# Side-chain swaps in a minibinder against sigma-70 region 2

The target was sigma-70 region 2 from Chitinophaga.

Target sequence: MKRKVEQHNDKQLLRRLRTGDPNALNDAYRQYRVWLLVVATTYLTDEAEAKTLVEDFFIECWDKNLFKDVRVPLRTFLFKTLTERCKKQGIQINMYP

Starting binder sequence: PPLSPSERREEIRERFREIPEEHRDDDEKLSPLIEAIGDGLRAAVEAGRLEEVAAELKARLNALDGLPPEFVESVSDGIEDFAAAQQ

Here is the predicted structure of the unmutated complex.
């Protein structure tokens, strides 16, 4: 069930993102922000920081045209890239500064 | 004149902030839940109980009434993805 619907939506959305459509950016944010916020909040202790990180992540993907070279499903790209940023910026879950 | 790069980024940020405002009541109810889930998952990793706690959190989430179905699905996916990434 979830697999076929998500894959179809992701492909269409990624095509639009590659064309530089700012409405596609808003659609991707609307669709994925809650899911990514859960992920970011797990790595960061401050929810306000997590919200800002998710916003900045989408803006950076747009500014650097990162969607153009994505070769995996959009969901996979978003999760993997956001997680890398959380680890670089935040403290690993087992270690607090 | 056309917007500078920094002005374009701010325009995008303003659009992003409008999306939660369109669903203001839902976000006010849902933000504490998201925070509690994140705290729970983090504590579960530290205790070595991630799979058990992730399953429990998903079950409790699905048992709650009055939540938007898209929110429940998104949060459940986040829990699953976080747990898988810790393996």
């Amino acid at each position: 069930m979830k697999r076929k619907v998500e894959q179809h939506n992701d492909k269409q959305l990624l095509r639009r993102l590659r064309t530089g459509d700012p409405n596609a950016l808003n659609d991707a944010y609307r669709q994925y922000r809650v899911w990514l916020l859960v992920v970011a909040t797990t790595y960061l202790t401050d929810e306000a920081e997590a919200k800002t990180l998710v916003e900045d992540f989408f803006i950076e993907c747009w500014d650097k045209n990162l969607f153009k070279d994505v070769r995996v499903p959009l969901r996979t790209f978003l999760f993997k890239t956001l997680t890398e940023r959380c680890k670089k910026q935040g403290i690993q879950i087992n270690m607090y500064p | 004149p056309p917007l500078s790069p920094s002005e374009r980024r701010e325009e995008i940020r303003e659009r992003f902030r409008e999306i939660p405002e369109e669903h203001r009541d839902d976000d006010e109810k849902l933000s504490p839940l998201i925070e509690a889930i994140g705290d729970g998952l983090r504590a579960a990793v530290e205790a070595g109980r991630l799979e058990e706690v992730a399953a429990e959190l998903k079950a409790r989430l699905n048992a709650l009434d009055g939540l938007p179905p898209e929110f429940v699905e998104s949060v459940s996916d986040g829990i699953e993805d976080f747990a898988a990434a810790q393996q």

Every structure and binding outcome described here was predicted by computation, not measured.

## P20G

Pro20, in the binder's first helix, rested against target Arg33. Replacing it with glycine was predicted to strengthen binding, and this variant became the baseline for further swaps. Gly20 made no lasting target contact, but binder His23 now lay against target Arg33, and binder Ile19 reached target Asn26. Removing the rigid proline may have let these neighbours settle onto the surface.

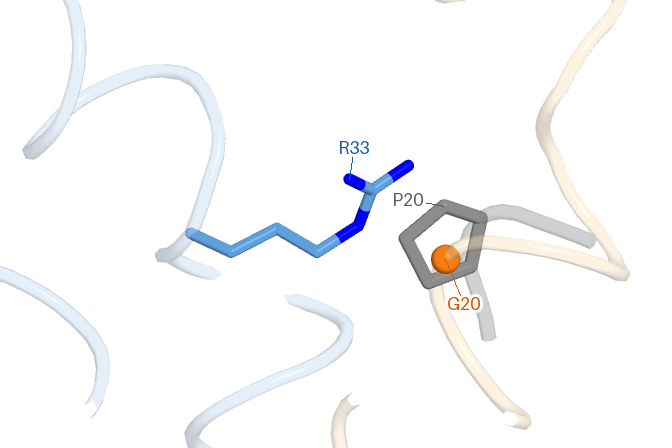
P20G beside target Arg33, with the old side chain in gray, the new residue in orange and the target in blue. These views use one predicted model apiece and draw its polar contacts as dashes; the text counts only contacts that most of the models share.

## F16L/H23Q

Binder Phe16, which touched target Leu25, Tyr29, Glu55 and Phe58 from helix 1, became leucine, while His23, beside target Arg33, became glutamine. The variant was a poorer predicted binder and was dropped. Leu16 retained target Tyr29 and Glu55 but traded Leu25 and Phe58 for Ile59, and Gln23 hydrogen-bonded to target Arg33. The loss of either ring could have been responsible.

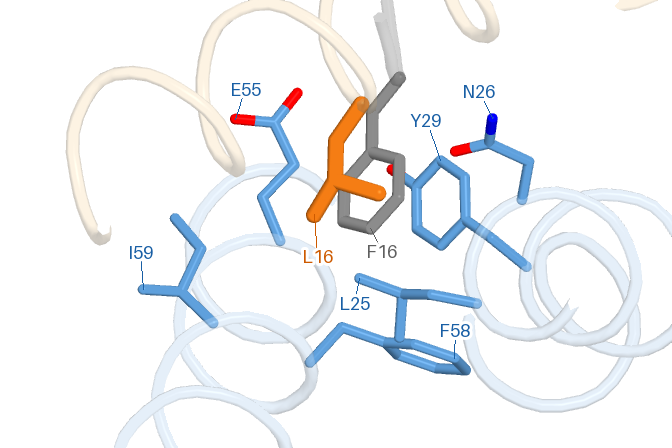
F16L among target Leu25, Tyr29, Glu55, Phe58 and Ile59.

## F16V/A85G

Valine replaced binder Phe16 in the patch around target Tyr29, and glycine replaced Ala85, which met target Phe79 from helix 3. Together the swaps were expected to reduce affinity, so neither was kept. Val16 reached only target Tyr29 and Glu55, and Gly85 had no stable partner. Both swaps removed nonpolar surface, and both residues form helices less readily, so either may have contributed.

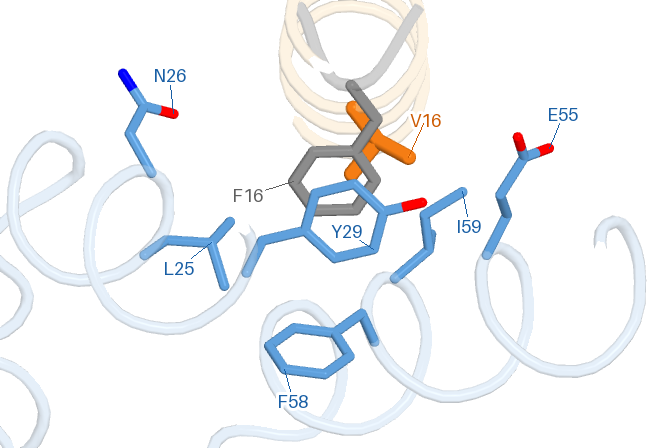
F16V with target Leu25, Tyr29, Glu55 and Phe58.

## D81E

Asp81, in binder helix 3, formed a salt bridge with target Arg75. Lengthening it to glutamate left predicted affinity about the same, and the baseline stood. Glu81 preserved the bridge and leaned on target Phe79. Elsewhere, binder Ser74 gained hydrogen bonding to target Arg75, while binder Arg42 lost its bond to the backbone of target Thr42. These changes may have cancelled.

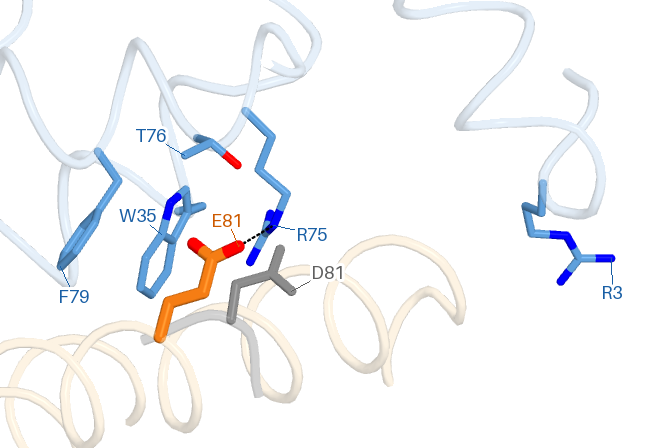
D81E near target Trp35, Arg75 and Phe79.

## G78V

Binder Gly78, which only grazed target Trp35 from helix 3, was changed to valine. The variant was predicted to bind more weakly and was set aside. Val78 brushed target Val39 and Phe79, and the binder shifted, separating its His23, Ser31 and Ile34 from target Arg33, Glu47 and Leu37, respectively. A branched side chain probably did not fit where the helix ran close to the target.

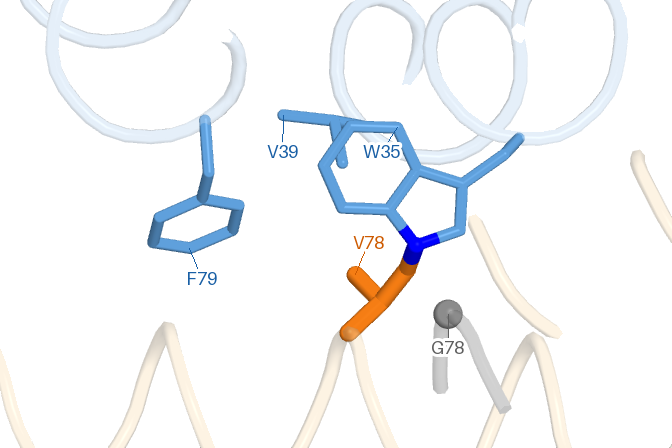
G78V with target Trp35, Val39 and Phe79.

## F16N/D27E

In helix 1, asparagine replaced Phe16 at its largely hydrophobic site, and glutamate replaced Asp27, a salt-bridge partner of target Arg33. This pair was expected to hurt binding and was not carried forward. Asn16 touched target Tyr29 and hydrogen-bonded to Asn26, while Glu27 bridged target Arg33 and Lys51. The new polar contacts may not have repaid the lost hydrophobic packing, although neither swap was tested alone.

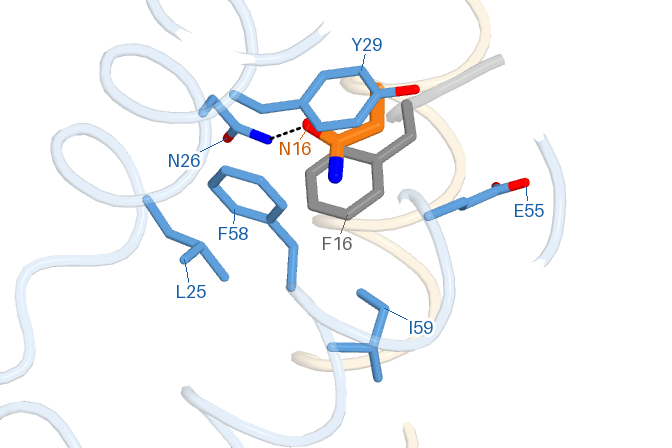
F16N beside target Leu25, Asn26, Tyr29 and Phe58.

## F16M

Binder Phe16, still against target Leu25, Tyr29, Glu55 and Phe58, was next exchanged for methionine alone. Predicted binding was essentially unchanged, and phenylalanine stayed. Met16 contacted target Tyr29, Glu55 and Ile59. A flexible nonpolar chain apparently sufficed, suggesting that the aromatic ring and its contacts with target Leu25 and Phe58 were replaceable.

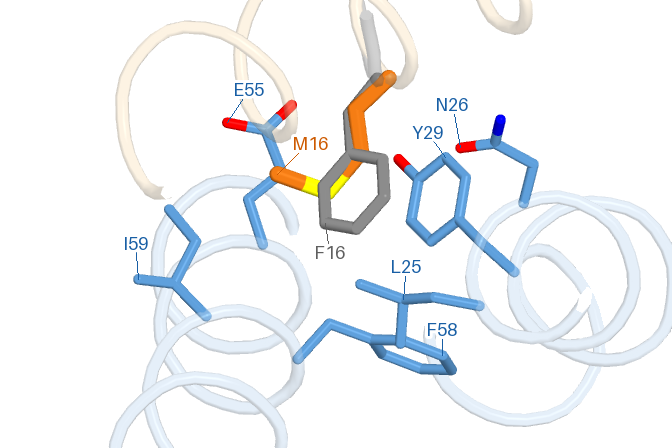
F16M among target Leu25, Tyr29, Glu55, Phe58 and Ile59.

## I37E

Glutamate took the place of Ile37, which lay against target Val38 from binder helix 1. The swap was predicted to weaken binding and was rejected. Glu37 found no consistent partner, binder Ile34 lost target Leu37, and binder Phe82 lost target Thr42. Because burying a charge means stripping away its water, a carboxylate probably suited this nonpolar region poorly.

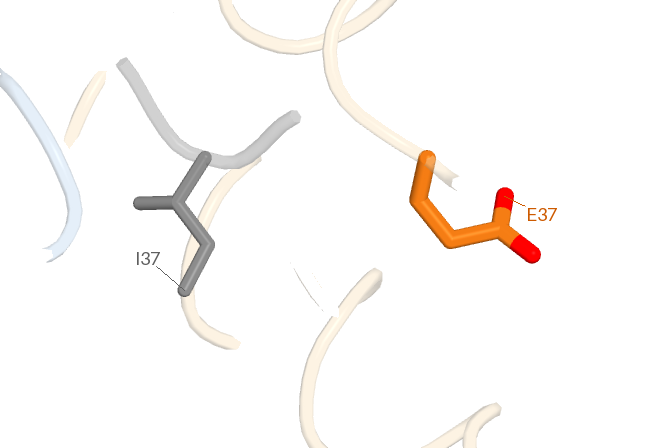
I37E, with the old binder laid onto the new pose and no target residue close enough to draw.

## G78E/Q86L

In binder helix 3, Gly78, in glancing contact with target Trp35, became glutamate, and Gln86, which had no regular target partner, became leucine. Lower affinity was predicted, so the baseline remained. Glu78 packed against target Trp35 and Phe79, and Leu86 against target Thr83, but binder Ser31 lost its hydrogen bond to target Glu47. As with valine, bulk at position 78 may have been unwelcome, though Leu86 could share the blame.

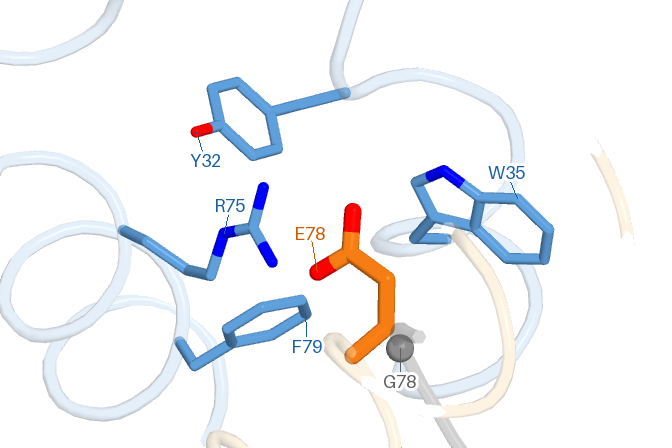
G78E near target Tyr32, Trp35, Arg75 and Phe79.

## F16L/V45L

Leucine replaced two residues of binder helix 1: Phe16, in the patch around target Tyr29, and Val45, which had no persistent target contact. The variant was predicted to bind more tightly and became the baseline. Leu16 touched only target Tyr29, and Leu45 gained no partner, so the contacts did not explain the result. Since F16L had fared worse alongside H23Q, the accompanying swap evidently mattered; Leu45 may have acted through the binder's own packing.

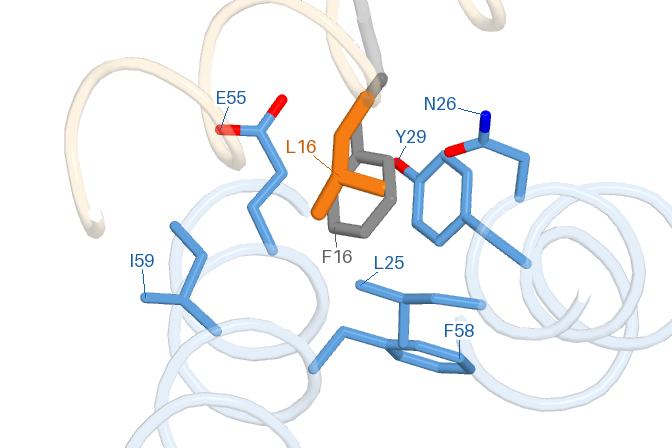
F16L with target Leu25, Tyr29, Glu55 and Phe58.

## I12L

Ile12, seated against target Ile59 and Trp62 from binder helix 1, was changed to its isomer leucine. This was expected neither to help nor to hurt, and isoleucine was retained. Leu12 kept target Trp62 and exchanged Ile59 for Leu25, while binder Leu16 picked up target Ile59. The hydrophobic patch seemed to accept either shape.

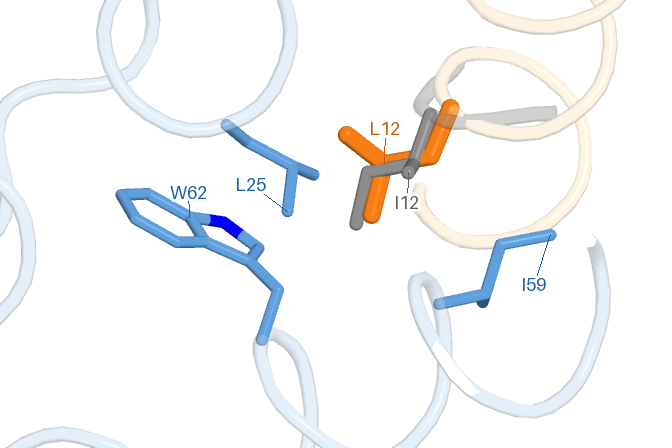
I12L against target Leu25, Ile59 and Trp62.

## D81Q/A85T

In this baseline, binder Asp81 hydrogen-bonded to target Trp35, paired with Arg75 and touched Phe79. It became glutamine, while binder Ala85, also on target Phe79, became threonine. The result was a poorer predicted binder and was discarded. Both new residues touched target Phe79, but Gln81 made neither the salt bridge nor the hydrogen bond. That loss was the likelier cause, although Thr85 was not tested separately.

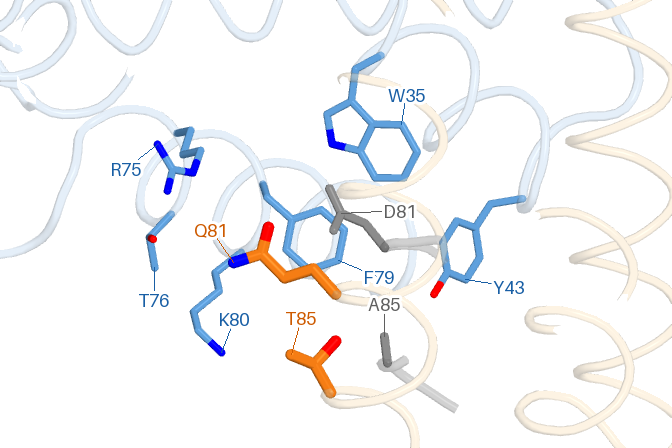
D81Q/A85T near target Trp35, Tyr43, Arg75 and Phe79.

## D81K

Lysine reversed the charge of binder Asp81, the partner of target Trp35, Arg75 and Phe79. This swap was expected to reduce affinity greatly and was not kept. The salt bridge and hydrogen bond disappeared, and Lys81 lay against the positively charged target Arg75. Turning attraction into repulsion plausibly explained why the penalty exceeded that of the glutamine-containing variant.

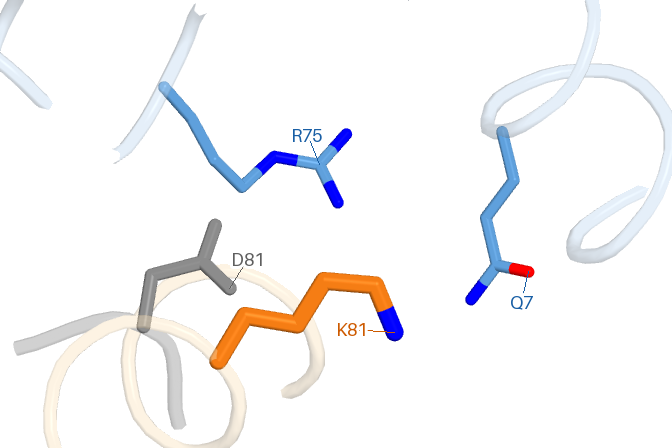
D81K with target Gln7 and Arg75, the old binder laid onto the new pose.

## H23D

His23, which rested on target Arg33 from binder helix 1, was swapped for aspartate. Binding was predicted to weaken, so histidine stayed. Asp23 did form a salt bridge with target Arg33, but binder Ile34 lost target Leu37. With binder Asp27 already available to that arginine, a second carboxylate may have offered less than the histidine's packing.

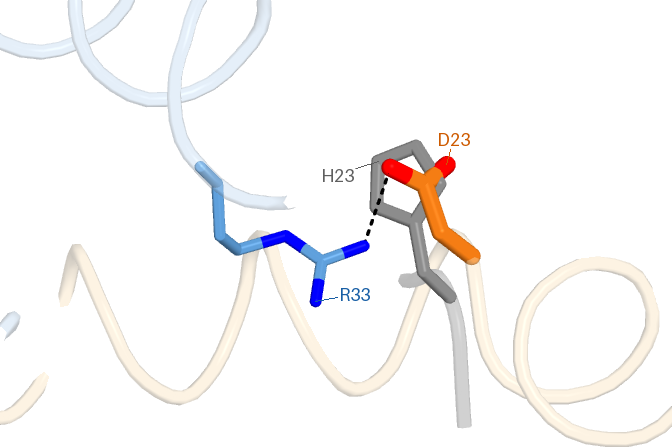
H23D beside target Arg33.

## D81K/F82L

Lysine again replaced binder Asp81 opposite target Arg75, this time with leucine in place of Phe82, which contacted target Thr42 and Tyr43. The variant was predicted to bind far more weakly and was dropped. Leu82 kept both contacts and added target Phe79, whereas Lys81 touched only that phenylalanine. The large loss resembled that of D81K alone, pointing to the missing aspartate interactions even without a close approach of like charges.

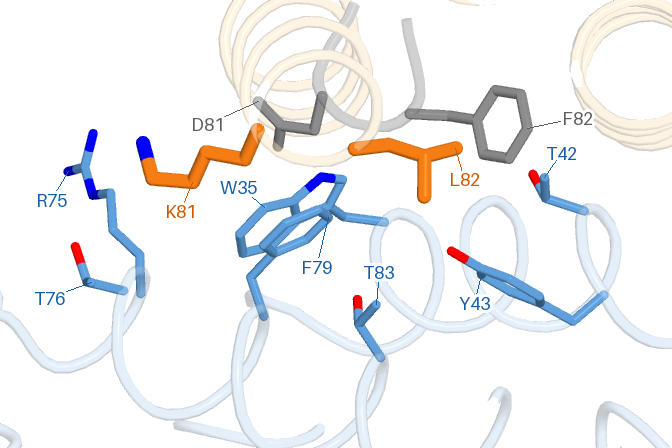
D81K/F82L among target Trp35, Thr42, Tyr43, Arg75 and Phe79.

## S76Q

Ser76, a residue of binder helix 3 with no sustained target contact, became glutamine. The swap was expected to enhance affinity and joined the baseline. Gln76 did not engage the target either, so the contacts offered no explanation. Glutamine favors helices more than serine does and may have steadied the segment carrying binder Asp77 and Asp81.

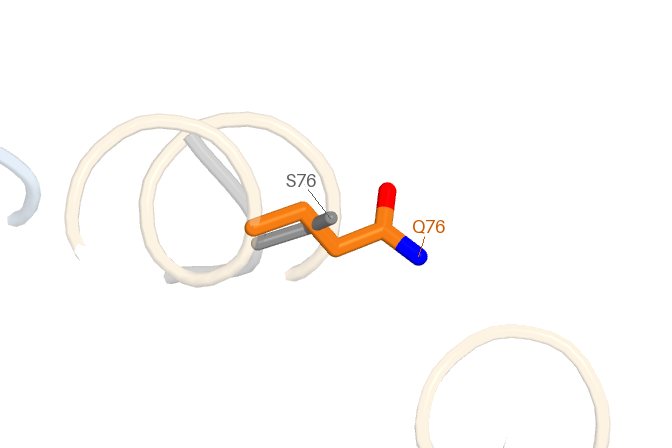
S76Q, with no target residue near enough to draw.

## D81E on the S76Q baseline

Glutamate was tried again at binder Asp81, which contacted target Trp35, Arg75 and Phe79. This time it was expected to hurt, and aspartate remained. Glu81 preserved the salt bridge and packed against both aromatic residues, but lacked the hydrogen bond to target Trp35, which bonded to the backbone of binder Asp77 instead. In the earlier comparison Asp81 had no such bond to lose, which might explain the different outcomes.

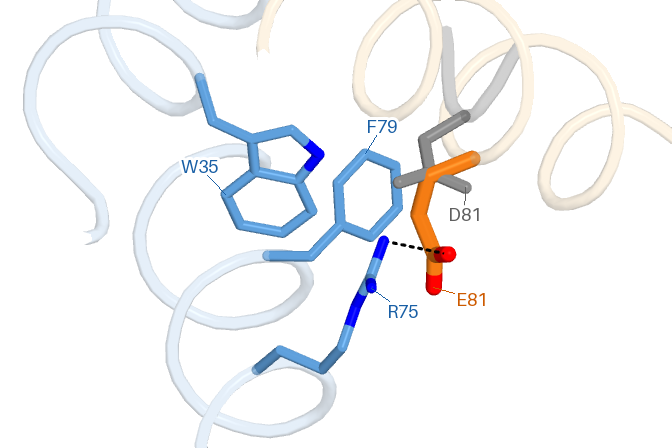
D81E with target Trp35, Arg75 and Phe79.

## R42W/F71Y

Arg42, in binder helix 1, hydrogen-bonded to the backbone of target Thr41 and Thr42 and lay against Thr42 and Thr45. It became tryptophan, while Phe71, on target Val34 from helix 3, became tyrosine. Predicted affinity hardly moved, and neither swap was adopted. Trp42 only skimmed target Thr42, and Tyr71 kept target Val34. Gains elsewhere, including a salt bridge from binder Asp27 to target Lys51, may have offset the lost bonds.

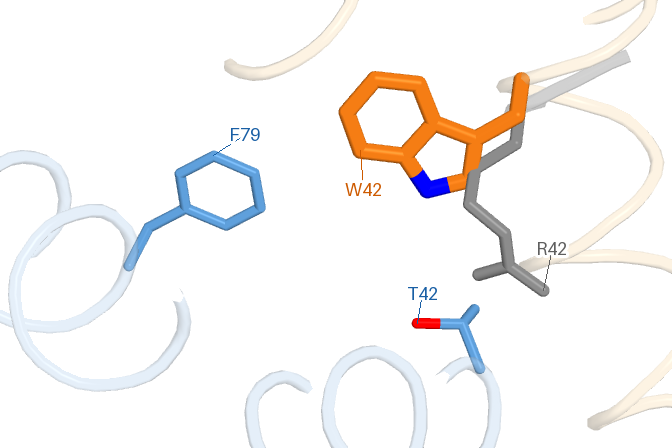
R42W with target Thr42 and Phe79, the old binder laid onto the new pose.

## F16L/P20G/V45L/S76Q

The best design overall carried these four swaps. It was predicted to bind far more tightly than the starting binder, and its interface was modelled with confidence.

Final binder sequence: PPLSPSERREEIRERLREIGEEHRDDDEKLSPLIEAIGDGLRAALEAGRLEEVAAELKARLNALDGLPPEFVESVQDGIEDFAAAQQ

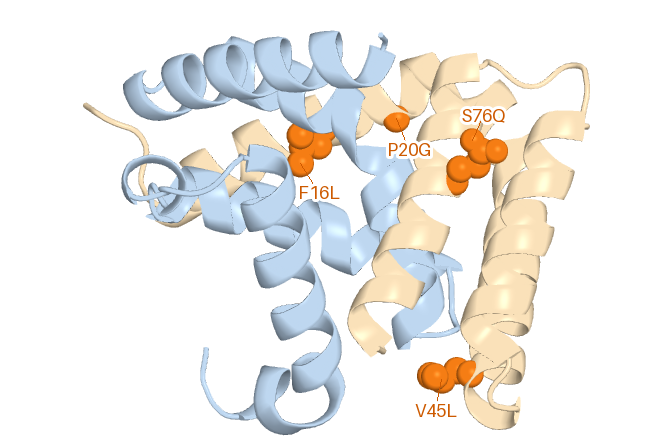
The whole final complex, with the target in pale blue, the binder in pale orange and the side chains that differ from the start as orange spheres.

## What the predictions favored

The clearest preference was for aspartate at binder position 81, where a short acidic side chain could engage both target Arg75 and Trp35. Nearby, the favored design kept glycine at 78, alanine at 85 against target Phe79, and phenylalanine at 82 against target Thr42 and Tyr43.

Nonpolar side chains carried much of the remaining interface. Binder positions 12 and 16 covered target Tyr29, Ile59 and Trp62 and tolerated some variation in shape, while binder Ile34, Phe71 and Val75 covered target Val34, Leu37 and Val38. Around these patches, binder Arg8, Arg9, Arg13 and Arg17 paired with the target's acidic Glu55, Asp56 and Asp63, although no swap tested those arginines. Target Arg33 was met by histidine at binder position 23 and aspartate at 27.

The predictions argued most strongly against lysine at binder position 81, and also against acids at 23 or 37, bulk at 78 and, less certainly, small or polar residues at 16. They favored Gly20, Gln76 and the combination of Leu16 with Leu45. Of these, only Leu16 consistently touched the target, suggesting that residues which shape the binder's helices deserve attention alongside those that make the contacts.